# Side-chain changes in a minibinder against a gamma-butyrobetaine hydroxylase-like domain

The target is the gamma-butyrobetaine hydroxylase-like N-terminal domain-containing protein from Candidatus Marinimicrobia.

Target sequence: MHILDVQQFPTGLAIRWDDAKESFIEYKPLRDACPCANCSGESDIFGTKYFGIKRKKNEQSYHLVSVQKVGHYAIQLAWADKHDSGIYTYELLRQIDLSENAK

Starting minibinder: QDIIEAFIEEFRRTAKDMDEDSRRIFRRFFRRFENLFRTTRDPEEFIRLSINIFQQFSRKVPRKNMLVVFRFYRAFKEIIEEMIRRRRRRRHQ

In silico complex, binder last:
């Protein structure tokens, strides 16, 4: 599964997939689902989960600055609050889209 | 000319896929766009301003119609790229 087209809009990210599906994901759910270790946690070899320093999100945390492909499987999102460590797999993007459409 | 006719054709095709409220908003956007195309002489300024107007329009469209907006935007970009190619040819005159 690959992205054919991705476009930033003021309210969300639009994606055209190579399986004839299209997604529109609003920025709040997209940012809130950030998969980076700081946001989602990281486990050591003993199973203890560690979170990075969590900063309060503001208006800029939901303003998308750029989208960059990572390999053949993910995109990296950069936000105006300078958060850019989230690497979203295509599978995760599809899961976020499905979850938002169910609401 | 053929650039504005391409925009008009894409506008008509896109408008058919929108609900009535979104269509009214889209018609207002397109009237602003047509006026900009008629009155703006610098192609780079036209492109910048038309993208800005389009972004303002897209903020007003409900999420359910955003995929229709995405399809129009892809066509819009292709027409813009043709305008850029025409400007490059004229720089050497």
């Amino acid at each position: 599964m690959h992205i054919l087209d991705v476009q930033q809009f003021p309210t969300g990210l639009a994606i055209r997939w190579d399986d004839a599906k299209e997604s529109f994901i609003e920025y709040k759910p997209l940012r809130d689902a950030c998969p980076c270790a700081n946001c989602s946690g990281e486990s050591d070899i003993f199973g203890t989960k560690y979170f990075g320093i969590k900063r309060k999100k503001n208006e800029q945390s939901y303003h998308l600055v750029s989208v960059q492909k990572v390999g053949h499987y993910a995109i990296q999102l950069a936000w105006a609050d300078k958060h850019d460590s989230g690497i979203y797999t295509y599978e995760l993007l599809r899961q976020i889209d499905l979850s938002e459409n169910a609401k | 000319q053929d650039i504005i006719e391409a925009f008009i054709e894409e506008f008509r095709r896109t408008a058919k896929d929108m609900d009535e409220d979104s269509r009214r908003i889209f018609r207002r956007f397109f009237r602003r766009f047509e006026n900009l195309f008629r009155t703006t002489r610098d192609p780079e300024e036209f492109i910048r301003l038309s993208i800005n107007i389009f972004q303002q329009f897209s903020r007003k469209v409900p999420r359910k119609n955003m995929l229709v907006v995405f399809r129009f935007y892809r066509a819009f970009k292709e027409i813009i790229e043709e305008m850029i190619r025409r400007r490059r040819r004229r720089r050497h005159q």

All structures and outcomes here come from computational prediction of the binding interface, not from measurement.

## Step 1: L67A

For the L67A variant, predicted binding to the target deteriorates sharply. In the starting design, the first incumbent, L67 of binder helix 4 lies against the target's strand residues E22, S23 and F24. With alanine there, the complex can no longer be modelled with confidence. A methyl group presumably cannot cover the surface that leucine's branched side chain buries, and the change is dropped.

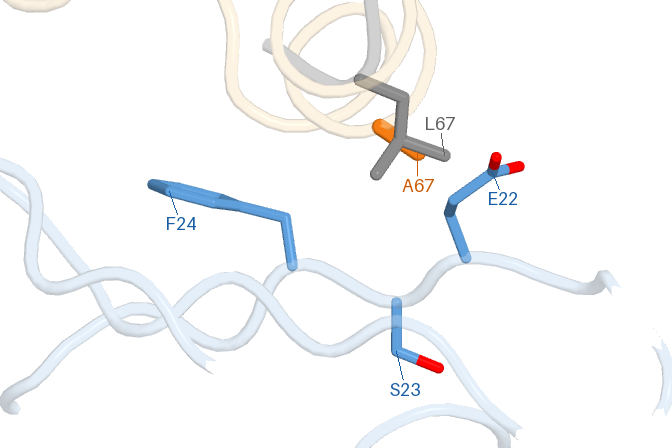
L67A beside target E22, S23 and F24, with the old side chain in gray, the new one in orange and the target's residues in blue. These views use one predicted model apiece and draw its polar contacts as dashes; a bond that most other predictions lack is treated as absent in the text.

## Step 2: S58T

Adding S58T to the binder is expected to make binding tighter. S58, in helix 3, only grazes target F9 and P10, whereas threonine rests against F9. Binder Q55 also comes to lie on F9, while binder F54 loses its contact with that ring. Threonine keeps the hydroxyl and adds a methyl group, which plausibly fills a small gap beside the aromatic side chain. The variant becomes the incumbent.

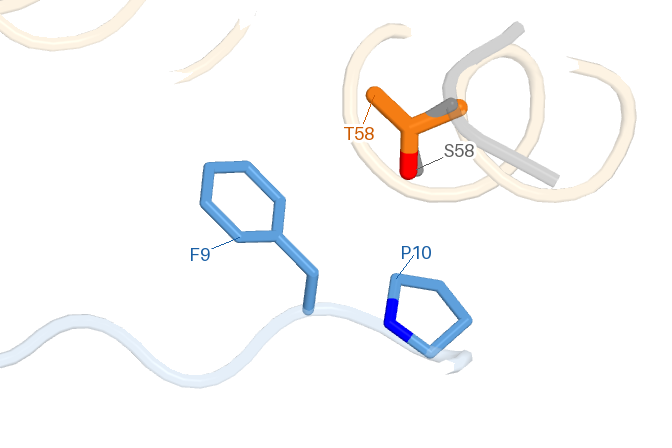
S58T beside target F9 and P10.

## Step 3: R59P

Variant R59P behaves in the prediction as a compromised binder. Position 59, in helix 3, touches the target's loop residue P10 whether it holds arginine or proline. The losses lie elsewhere: binder Q55 leaves target F9, and binder F70 leaves target D5. Proline lacks the amide hydrogen needed for helical hydrogen bonding, so it may distort the helix and displace other side chains. The incumbent keeps R59.

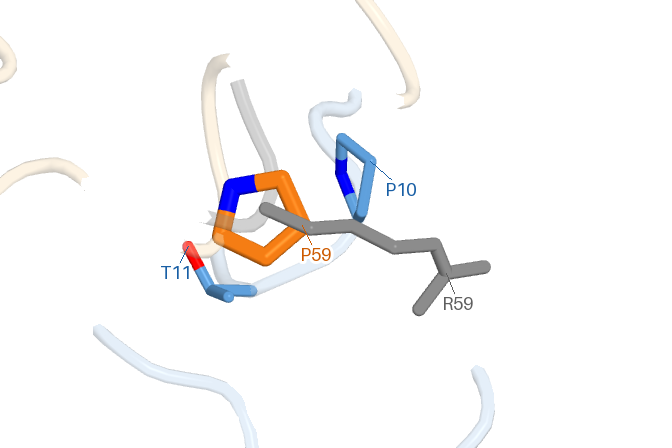
R59P beside target P10 and T11.

## Step 4: F70M

F70M in the binder: predicted to be a far poorer binder than the incumbent. F70 projects from helix 4 onto a broad patch of the target's strands, formed by D5, Q7, F9, A14, I15 and R16. The methionine variant yields no reliable bound arrangement. Methionine is also hydrophobic, but its narrow, flexible chain is probably a poor substitute for a rigid, flat ring on this surface. F70 stays.

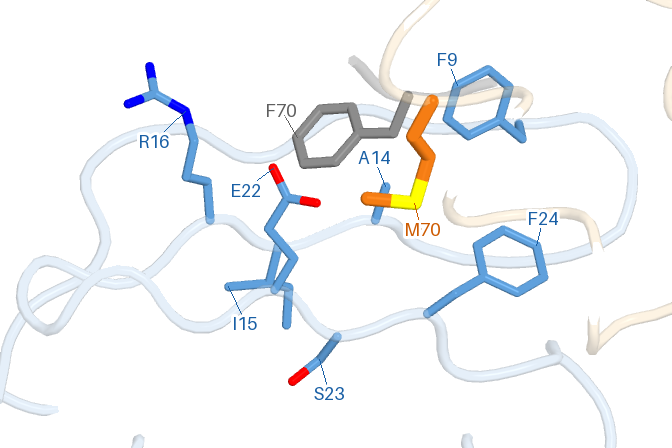
F70M with target F9, A14, I15, R16 and E22 through F24.

## Step 5: V69G + K77L

With V69G + K77L, computed binding to the target weakens greatly. Both positions are in helix 4, where V69 just brushes target F9 and K77 forms a hydrogen bond to target Q7. After the changes, the binder's placement on the target is uncertain. Glycine tends to destabilize a helix, and a leucine side chain cannot form hydrogen bonds. Either change could be responsible, and neither is kept.

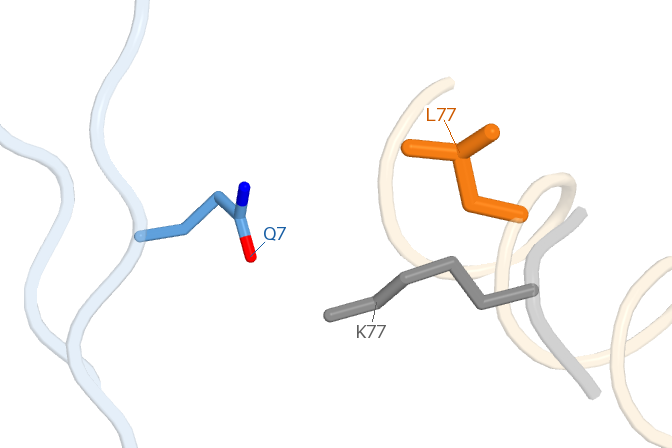
K77L beside target Q7.

## Step 6: R63K + I79M

Adding R63K + I79M is expected to strengthen binding. R63, in helix 4, lies against target F24, E26 and E100, forms a salt bridge with D97, and makes hydrogen bonds to N101 and the backbone of F24. Lysine retains only the packing against F24 and E26, though its positive charge still suits the nearby glutamate. Position 79, in the same helix, has no persistent contact with the target as either isoleucine or methionine.

The shrinking of these contacts does not explain the predicted gain, and neither change can be credited alone. Both pass into the new incumbent.

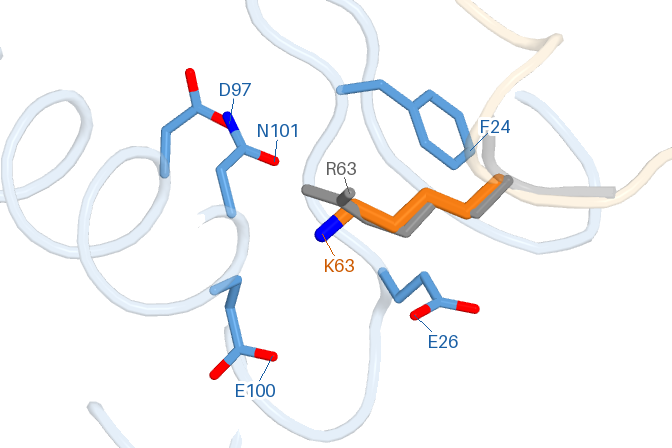
R63K with target F24, E26, D97, E100 and N101.

## Step 7: T40V + Q55N

Variant T40V + Q55N is modelled as a severely compromised binder. Binder position 40 lies in a loop and does not engage the target before or after. In the incumbent, Q55 of helix 3 forms a hydrogen bond to the backbone of target Q8 and lies against F9. Asparagine does neither and only skims P10. It carries the same amide on a chain one methylene shorter, suggesting a loss of reach, although T40V could also contribute. Both changes are discarded.

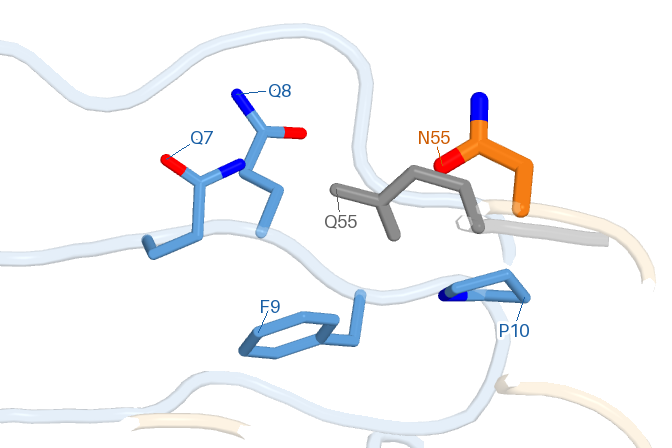
Q55N beside target Q7, Q8, F9 and P10.

## Step 8: Q55N + K60D

Q55N + K60D in the binder: predicted to bind much more weakly than the incumbent. N55 now settles against target P10, again without glutamine's interactions with Q8 and F9. Binder R71 also stops packing against target E22. K60D reverses a charge in helix 3 at a position with no lasting target contact, and its share of the effect is unknown. Contact with P10 apparently does not make up for the losses, and the incumbent stands.

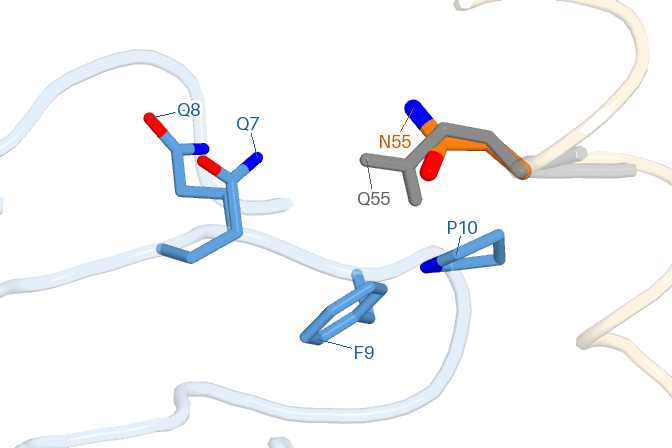
Q55N, from the Q55N + K60D variant, beside target Q7 through P10.

## Step 9: R59P + R91H

For the R59P + R91H variant, modelled binding deteriorates markedly. Position 91, near the end of helix 4, has no stable target contact with either residue. P59 still meets target P10, but binder Q55 loses both its hydrogen bond to Q8 and its contact with F9, and binder R71 no longer packs against E22. This fits the distortion of helix 3 proposed in step 3, though an effect of R91H cannot be excluded. Neither change is retained.

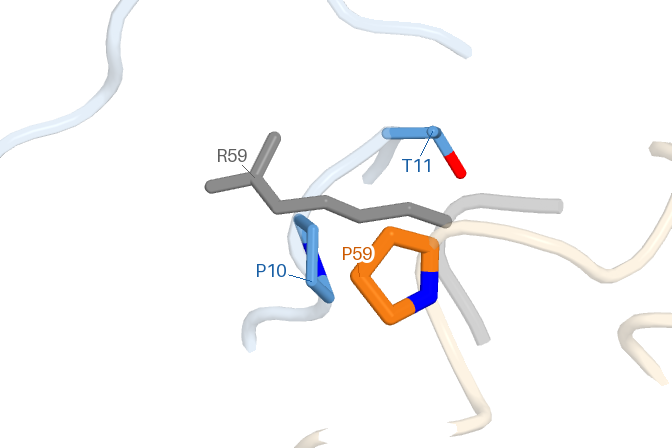
R59P, from the R59P + R91H variant, beside target P10 and T11.

## Step 10: T14R + R41D

Adding T14R + R41D is expected to make little difference to binding. Binder position 14 is in helix 1 and position 41 is in a loop, and neither holds a steady contact with the target before or after. One gains a positive charge and the other turns negative, changes that are probably tolerated together because they lie outside the interface. The incumbent is unchanged.

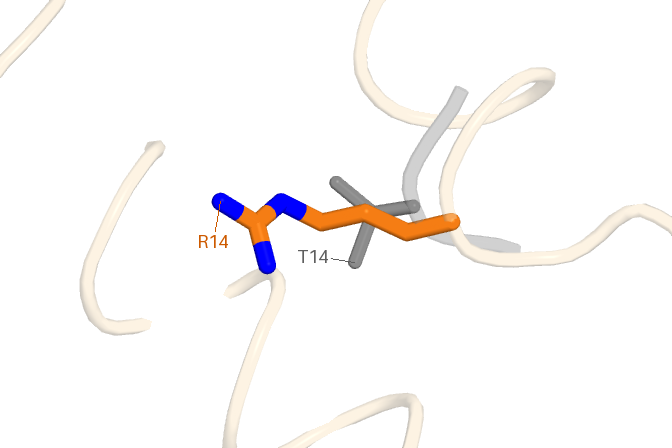
T14R, with no target residue close enough to be drawn.

## Step 11: T39R

Variant T39R is predicted to bind about as well as the incumbent. Neither threonine nor arginine at this position in helix 2 makes a lasting contact with the target. The added charge seems to find no partner there, and the change is not carried forward.

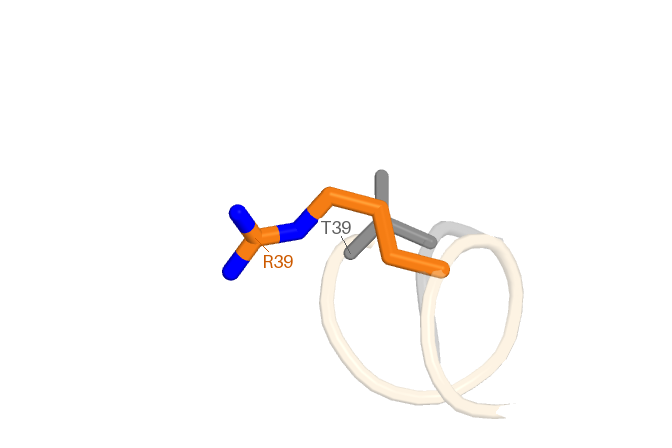
T39R, with no target residue near enough to be shown.

## Step 12: Q55N

Q55N alone in the binder: computed to be a far poorer binder than the incumbent. The hydrogen bond to the backbone of target Q8 and the packing against F9 again give way to a glancing contact with P10. With no accompanying change, this step shows that Q55N is sufficient for a predicted loss as large as those in steps 7 and 8. A backbone partner has little freedom to move toward a shorter side chain, which may be why so conservative a substitution costs so much. Q55 stays.

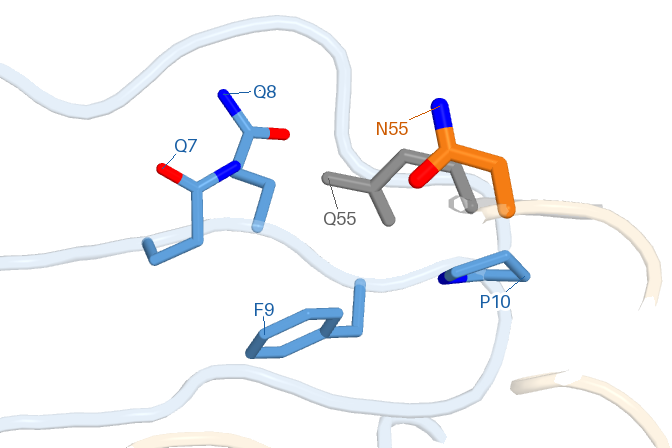
The single change Q55N beside target Q7, Q8, F9 and P10.

## Step 13: R59P

With R59P alone in the present incumbent, predicted binding falls off steeply. Proline preserves the contact with target P10, yet binder Q55, one helical turn away, loses its hold on Q8 and F9. The penalty is larger than in step 3, perhaps because the hydrogen bond to Q8 is now among the losses. R91H is therefore not needed to account for step 9. R59 is retained.

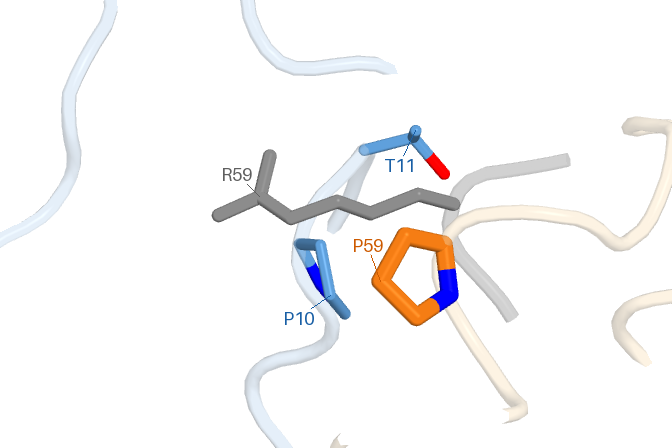
The single change R59P beside target P10 and T11.

## Step 14: F70W

Adding F70W to the binder is expected to make binding much weaker. Tryptophan covers the same target residues as phenylalanine: D5, Q7, F9, A14, I15 and R16. However, binder Q55 loses its interactions with Q8 and F9, and binder R71 loses its packing against E22. The larger indole may fit only by shifting the binder on the target. Together with step 4, this suggests that the site selects for size and shape as well as hydrophobicity. The incumbent keeps F70.

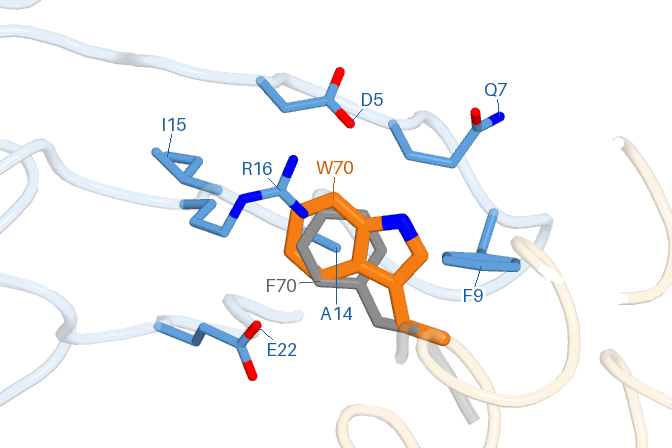
F70W with target D5, Q7, F9, A14, I15, R16 and E22.

## Step 15: R32K + Q55N

Variant R32K + Q55N is expected to be a greatly weakened binder. R32K preserves a positive charge in helix 2, where neither residue engages the target. N55 once more lacks the interactions with target Q8 and F9 and only grazes P10. The outcome resembles that of Q55N alone, so R32K offers no evident rescue, and both are dropped.

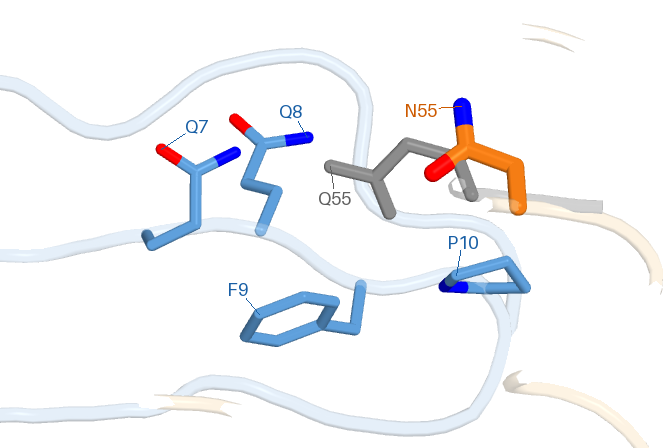
Q55N, from the R32K + Q55N variant, beside target Q7 through P10.

## Step 16: F7I + R59P

F7I + R59P in the binder: predicted to bind far less well than the incumbent. Binder position 7, in helix 1, has no persistent target contact with either side chain. P59 stays against target P10, and binder Q55 again parts from Q8 and F9. Binder R74 gains a contact with target D5, apparently too little to compensate. R59P alone can account for the result, and neither change is kept.

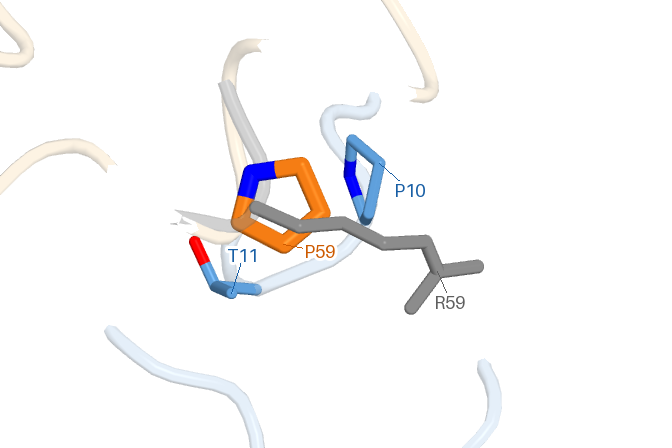
R59P, from the F7I + R59P variant, beside target P10 and T11.

## The final design: S58T + R63K + I79M

The best design overall is the incumbent from step 6. It is predicted to bind far better than the starting design, and its interface is modelled with confidence.

Final sequence: QDIIEAFIEEFRRTAKDMDEDSRRIFRRFFRRFENLFRTTRDPEEFIRLSINIFQQFTRKVPKKNMLVVFRFYRAFKEMIEEMIRRRRRRRHQ

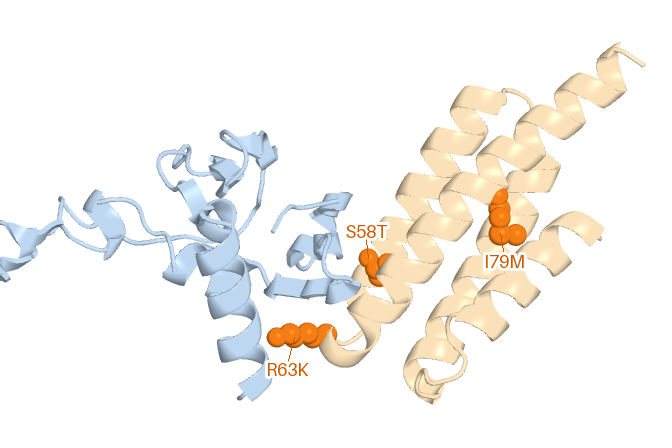
The whole final complex, with the target in pale blue, the binder in pale orange and the side chains that differ from the start as orange spheres.

## What this target wants from a binder

The predictions favor a binder that lays helices 3 and 4 across the target's strands, with F9 and F24 as hydrophobic contact points. On helix 4, they favor phenylalanine at 70 over both methionine and tryptophan, and the bulk of leucine at 67 over alanine. Binder M66 spans F9 and F24, Y73 lies on Q7 and F9, and R71 and R74 form salt bridges with E22, although R74 also sits near the like charge of target R16. These supporting positions remain untested. Lysine at 63, against F24 and E26, is favored as a pair with methionine at 79.

On helix 3, the predictions favor glutamine at 55, long enough to reach the backbone of Q8, threonine at 58 against F9, and arginine over proline at 59 beside P10. They argue against shortening Q55, putting proline into this helix, or combining V69G with K77L. The charge changes tried at binder positions 14, 39 and 41, outside the interface, offer no predicted gain.